Designing a nanobody against an Actinoplanes anti-sigma factor antagonist

The target is an anti-sigma factor antagonist from Actinoplanes.

Target sequence: MLPAPLWSAQVAAHDHTHTVTITGELDLHGADALRLLLIAELDTGDLSTVIADLADVTFLDSAALGALIRAYQHADDTGRQFLVRNPSRPVQRILEITGVNDILNPPADIKE

Starting nanobody, numbered sequentially like the target: QVQLVESGGGLVQAGGSLRLSCAASRRTDSISVMAWFRQAPGKEREFVAKINIYDGRTTYGDSVKGRFTISRDNAEYLVYLQMDSLKPEDTAVYYCAAVWRKPVGDTYEVYVYWGQGTQVTVSS

Modelled complex:
Amino acid sequence: MLPAPLWSAQVAAHDHTHTVTITGELDLHGADALRLLLIAELDTGDLSTVIADLADVTFLDSAALGALIRAYQHADDTGRQFLVRNPSRPVQRILEITGVNDILNPPADIKE
Amino acid sequence: QVQLVESGGGLVQAGGSLRLSCAASRRTDSISVMAWFRQAPGKEREFVAKINIYDGRTTYGDSVKGRFTISRDNAEYLVYLQMDSLKPEDTAVYYCAAVWRKPVGDTYEVYVYWGQGTQVTVSS
């Protein structure tokens, strides 16, 4: 008997970009599944970019953040791109405090 | 809906080998990736290996690279983890996981299913 998951993911493919829309609470128990899911998308044949859309993520702890960082490292090692987009204010704060926001979620309009 | 059953765990001496199996009991045509994770007592669960069911591409965790091999059966319903050159540090409960895709219009929902685990103990 498995409890209902605290989060879900839906993937839409547009050209060579897969957008993974994540909904719910991401914590230690979901971090390994998130890492596996993102690596699986990054290993898709004709893909160049995976975007994790965090707009509906209500909670993210250090283990889930580690999963995002591992996906970034995997993308970098394999010549792909991994980005996060649309973090909520609490999640954005976590990305900034931990110092990974510029890598995972670079500001789109910083350049003049 | 999808049940994963691990087998092949046990007690083995350091330097020895062990082969784990993971069988998906139902619905295998929507499984895109299968993987192994492990958890030692008092530690966080650790990625071990994954295999893409469609093309056979594999990825390994750094601590097992070169010693462990993930493979699939010709029947596509079984995944194996061959563990060679085992060390006491490999002692853990090993969990099988599967990534399942459910089409929803022009998108798909993604689910990850877990087995209940099999104990591997490596003695000195």
């Amino acid at each position: 008997m498995l409890p209902a998951p605290l989060w879900s993911a839906q993937v839409a493919a547009h050209d060579h970009t897969h957008t993974v829309t994540i909904t719910g609470e991401l914590d230690l128990h979901g971090a390994d599944a998130l890492r596996l899911l993102l690596i699986a998308e990054l290993d898709t044949g004709d893909l160049s970019t995976v975007i994790a859309d965090l707009a509906d993520v209500t909670f993210l702890d250090s283990a889930a953040l580690g999963a995002l960082i591992r996906a970034y490292q995997h993308a970098d090692d394999t010549g792909r791109q991994f980005l996060v987009r649309n973090p909520s204010r609490p999640v954005q704060r976590i990305l900034e405090i931990t110092g990974v926001n510029d890598i995972l979620n670079p500001p789109a309009d910083i350049k003049e | 809906q999808v049940q994963l059953v691990e087998s092949g765990g046990g007690l083995v001496q350091a330097g020895g080998s062990l082969r784990l199996s993971c069988a998906a009991s139902r619905r295998t045509d929507s499984i895109s990736v299968m993987a192994w994770f492990r958890q030692a007592p008092g530690k966080e669960r650790e990625f071990v290996a994954k295999i893409n069911i469609y093309d056979g591409r594999t990825t390994y965790g750094d601590s097992v690279k070169g010693r462990f091999t993930i493979s699939r059966d010709n029947a596509e319903y079984l995944v194996y983890l061959q563990m060679d050159s085992l060390k006491p540090e490999d002692t853990a409960v090993y969990y099988c996981a599967a990534v399942w895709r459910k089409p929803v219009g022009d998108t798909y929902e993604v689910y990850v299913y877990w087995g209940q685990g099999t104990q591997v103990t490596v003695s000195s």

All structures and binding effects described here are computed predictions, not measurements.

The first variant, R101I+V112I, alters the binder's CDR3, where R101 forms a salt bridge with target E41 and V112 rests against target A33. The pair is predicted to be severely damaging, and no reliable binding pose emerges. Losing the charge pair is a plausible cause, but the swaps cannot be judged separately. The starting design remains the parent sequence, the best so far and the basis for the next variant.

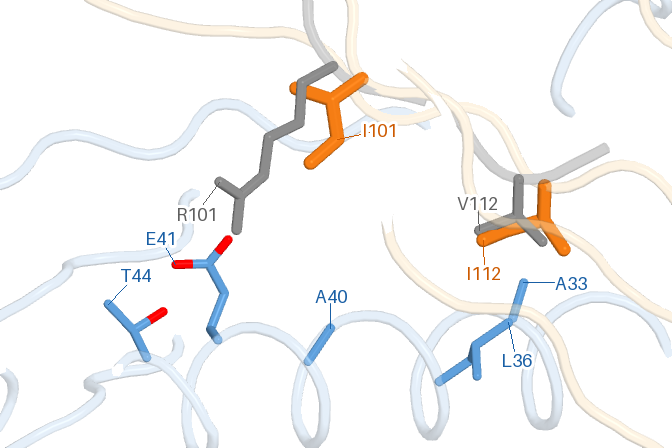
R101I+V112I near target A33 and E41, with old side chains gray, new ones orange and target residues blue. Throughout, dashed lines are the polar contacts of just the one model drawn; some don't hold up in repeat predictions, and the text doesn't count them.

R101L+V112I replaces the same partners of target E41 and A33, now with leucine at 101. It too is predicted to destabilize the complex greatly, leaving its arrangement uncertain. Neither leucine nor isoleucine can pair with a carboxylate, although the shared V112I could also contribute.

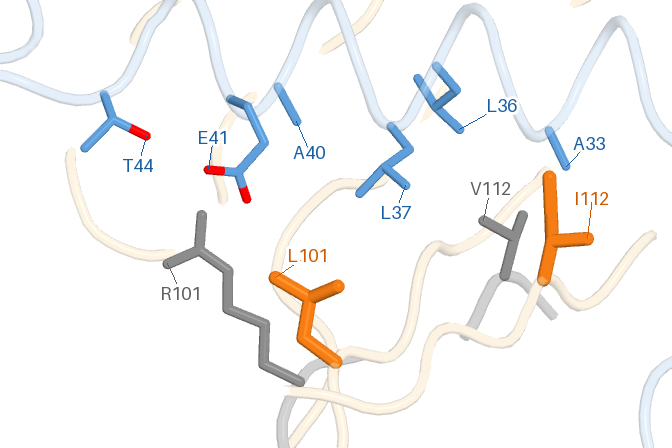
R101L+V112I near target A33, L37 and E41.

R101K changes only the residue that pairs with target E41. This swap is predicted to be tolerated but offers no gain, so the parent sequence stands. Lysine keeps the salt bridge, while binder K50 and T59 gain contacts with target D43. A long, positively charged side chain appears to be enough at 101.

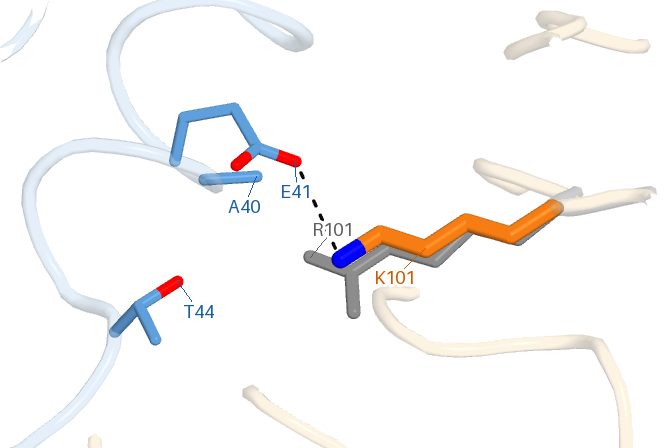
R101K beside target A40, E41 and T44.

Y111A trims a CDR3 tyrosine that makes no consistent contact with the target. The swap is predicted to be advantageous and enters the parent sequence. Alanine makes no steady contact either, but binder W114 now reaches target L2. The benefit may be indirect, perhaps through how the loop settles.

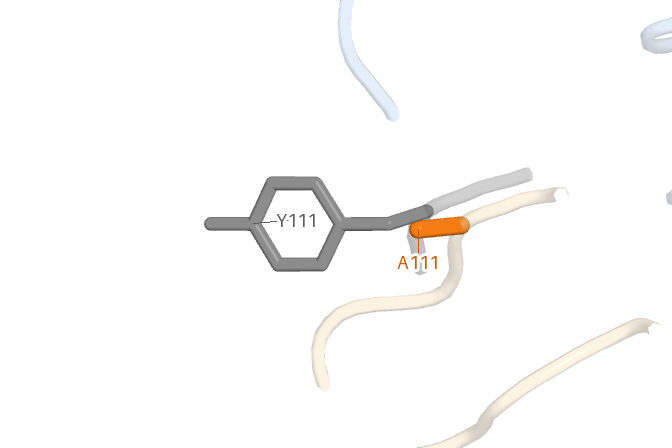
Y111A, with no target residue close enough to show.

V99R affects a CDR3 valine nestled against L36, L37 and A40 of the target helix. Arginine here is predicted to be highly damaging, and the model finds no dependable pose. A long, charged side chain probably fits poorly into this close, nonpolar patch.

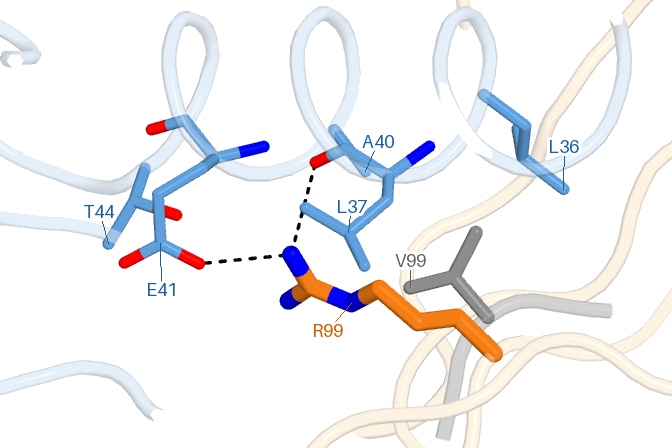
V99R near target L36, L37, A40 and E41.

R101H returns to the binder's salt bridge with target E41. It is predicted to destabilize the complex, though less drastically than the double swaps at this site. Histidine still hydrogen-bonds to E41, but it is shorter and mostly uncharged at neutral pH, which likely makes it only a partial substitute.

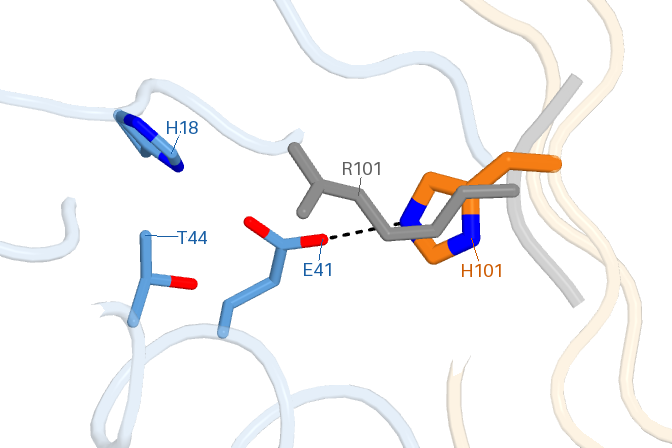
R101H beside target H18, E41 and T44.

V99Y+V110I enlarges two CDR3 valines. V99 lies against the target helix, while V110 touches target A9, V11 and L37 and forms a backbone hydrogen bond with A9 in the target strand. Together the swaps are predicted to be very damaging, with no trustworthy pose. Crowding at 99 would be consistent with V99R, but V110I may share the responsibility.

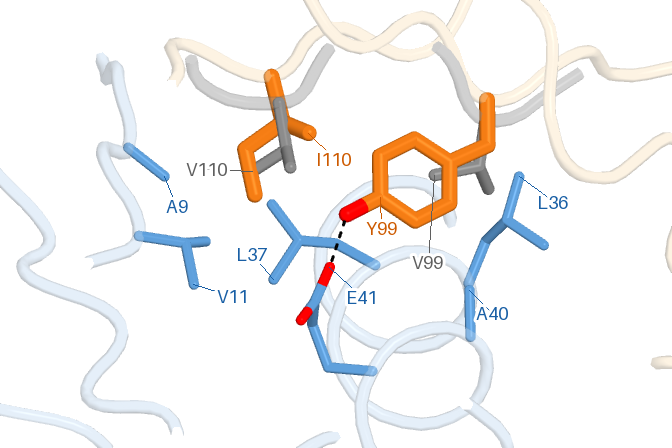
V99Y+V110I near target A9, V11, L36, L37 and A40.

T107S removes a methyl group from a CDR3 threonine that hydrogen-bonds to target Q10 and touches both Q10 and A12. The change is predicted to be tolerated and is not carried forward. Serine keeps the hydrogen bond and the A12 contact, although packing with Q10 is lost, as is that of binder K50 with target L36. The methyl group seems dispensable.

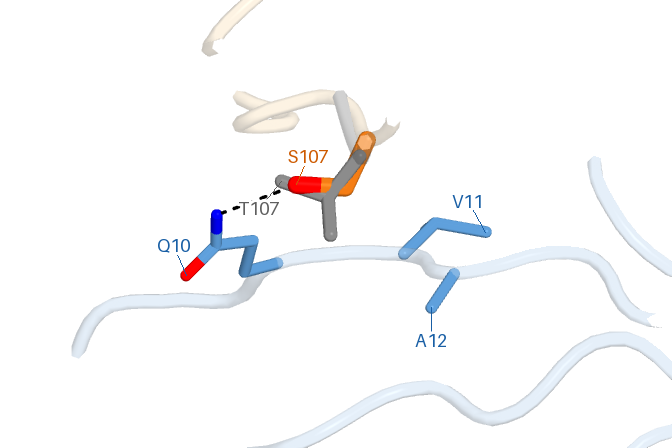
T107S beside target Q10, V11 and A12.

A97S adds a hydroxyl at the base of CDR3, where alanine only grazes target L36. The predicted effect is neutral, leaving the parent sequence unchanged. Serine remains just as peripheral, and binder V112 gains contact with target L37. Either small residue apparently fits.

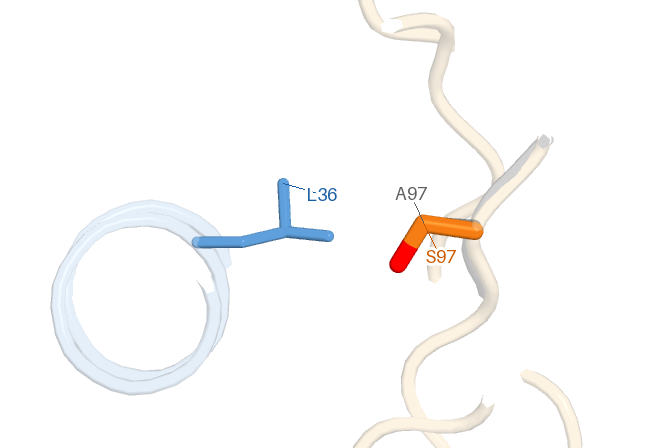
A97S near target L36.

R57Y replaces a CDR2 arginine that, in the current parent sequence, forms a salt bridge with target D43. Tyrosine is predicted to be tolerated, without improvement, so arginine stays. The new ring makes only marginal contact with D43, suggesting that this salt bridge contributes less than the one to E41.

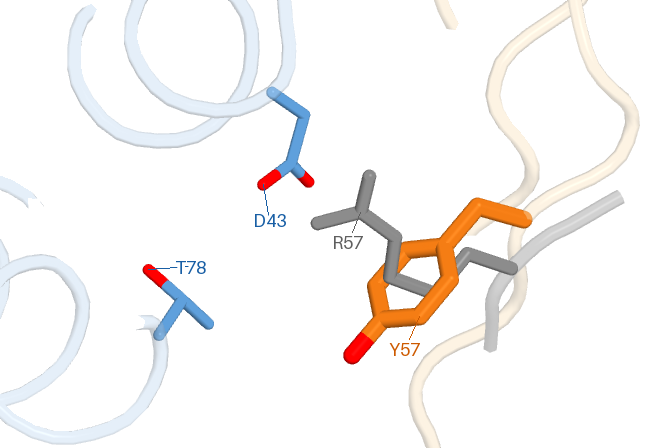
R57Y near target D43 and T78.

N52Y+Y54R also lies in CDR2, where N52 brushes target D43 and Y54 has no stable target contact. The pair is predicted to stabilize the complex, and both swaps join the parent sequence. Y52 lies against D43 and hydrogen-bonds to it, while R54 makes no steady contact. Binder V112 picks up target L37, whereas binder V33 loses target A40 and binder K50 loses target L36 and I39. The longer reach of Y52 is an appealing explanation, but neither swap is tested alone.

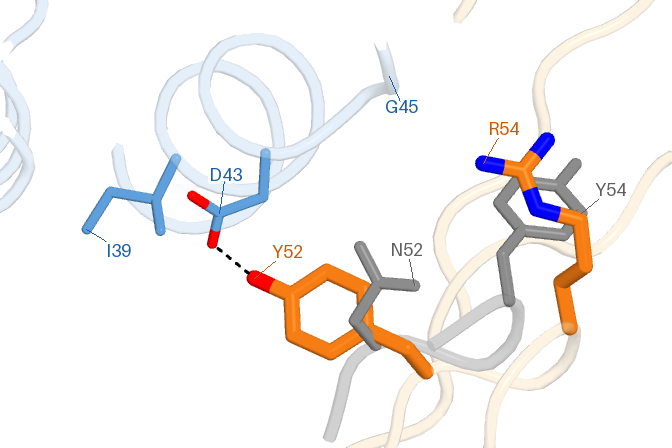
N52Y+Y54R near target I39, D43 and G45.

Y108L changes a CDR3 tyrosine that sits against target V11 and shares a backbone hydrogen bond with it. Leucine is predicted to destabilize the complex substantially. It preserves both interactions, and binder F37 gains contact with target L36, but neighboring binder T107 loses its hold on target Q10 and A12. The tyrosine may therefore help position this stretch of loop along the target strand.

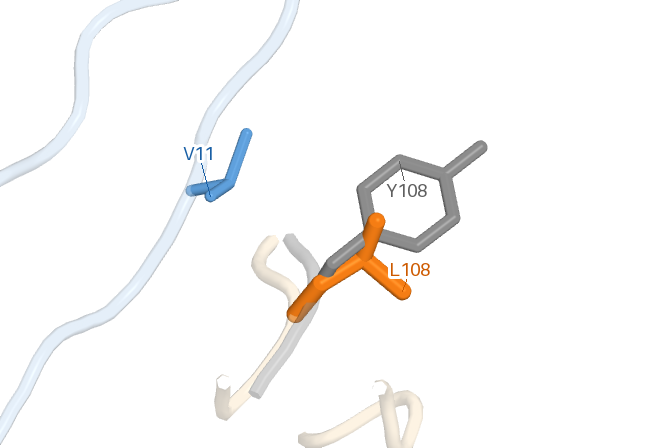
Y108L beside target V11.

R101F puts an aromatic ring in place of the binder arginine paired with target E41. The swap is predicted to be severely damaging, and no convincing pose results. Phenylalanine supplies bulk but neither a charge nor a hydrogen-bond donor, the features E41 appears to need.

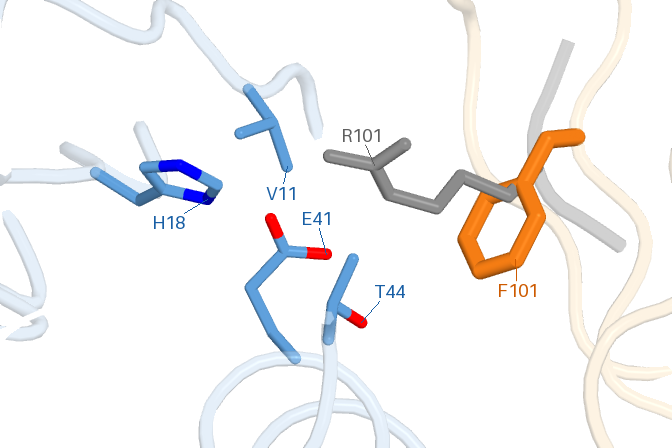
R101F laid onto the earlier design's pose, near target V11, H18, E41 and T44.

R101N places a short, neutral amide at that same salt bridge to E41. It is predicted to be strongly damaging. Asparagine makes no lasting target contact, and binder V99 and V110 lose target A40 and A9, respectively. Polarity alone seems insufficient without reach and charge.

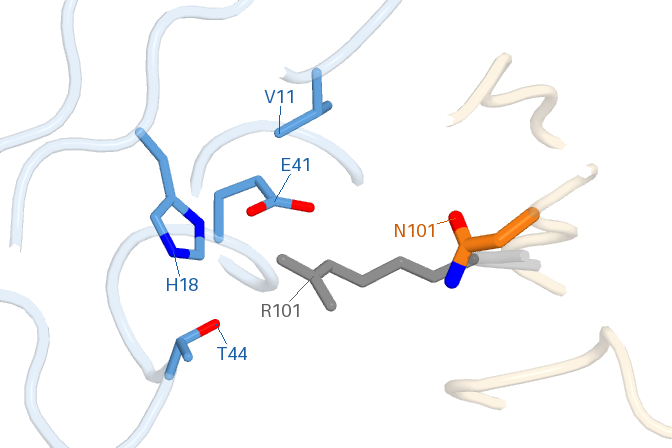
R101N near target V11, H18, E41 and T44.

V112W enlarges a CDR3 valine that now touches target A33 and L37. Tryptophan is predicted to destabilize the complex greatly, leaving no well-defined pose. Its large ring probably cannot fit where valine meets the helix.

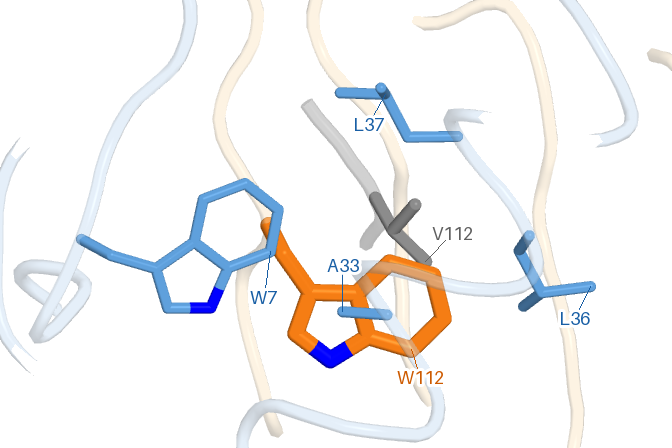
V112W near target W7, A33, L36 and L37.

P103K replaces a CDR3 proline with no persistent target contact. This swap is predicted to be advantageous and is kept. Lysine does not engage the target steadily either, though the contact between binder W114 and target L2 reappears. Altered loop flexibility or added positive charge near an acidic surface might help, but the contacts do not settle the reason.

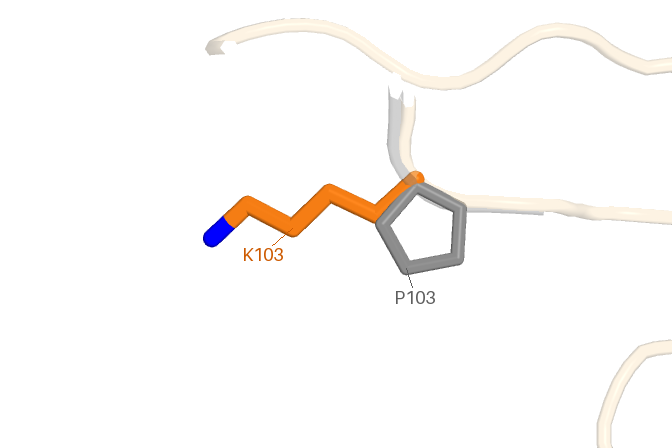
P103K, with no target residue near enough to draw.

The best design overall carries N52Y+Y54R+P103K+Y111A. It is predicted to be far more favorable than the starting nanobody, with a confidently modelled interface.

Final sequence: QVQLVESGGGLVQAGGSLRLSCAASRRTDSISVMAWFRQAPGKEREFVAKIYIRDGRTTYGDSVKGRFTISRDNAEYLVYLQMDSLKPEDTAVYYCAAVWRKKVGDTYEVAVYWGQGTQVTVSS

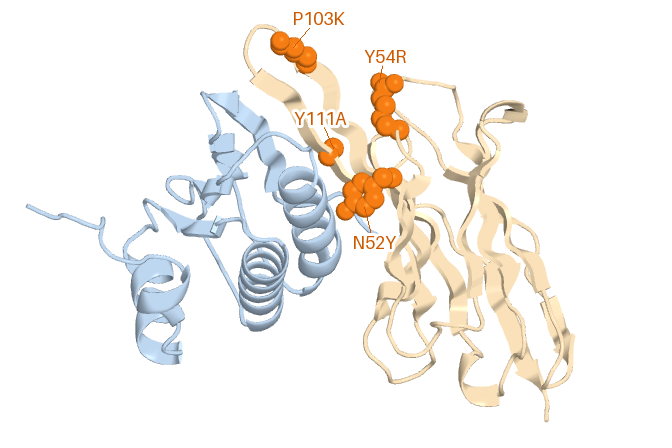
The final complex, with the target pale blue, the binder pale orange and side chains that differ from the start as orange spheres.

For this target, the predictions favor compact nonpolar side chains against the helix at A33, L36, L37 and A40, supplied by binder A35, V99, V110 and V112. Binder framework residues F37, R45 and W114 surround target D32, with R45 forming a salt bridge, though none of them is varied here. Target E41 is best served by arginine or lysine at binder 101. Along the target strand from A9 to A12, the predictions favor backbone pairing through binder 108 and 110, tyrosine over leucine at 108, and threonine or serine at 107. Near target D43, binder Y52 with R54 is favored as a pair, and 57 accepts arginine or tyrosine.

The changes to avoid are neutral residues at binder 101, bulky ones at 99 or 112, and leucine at 108. The predicted gains come instead from CDR2 and from CDR3 positions that make no steady target contact, as with K103 and A111, while the central contact residues stay as they began.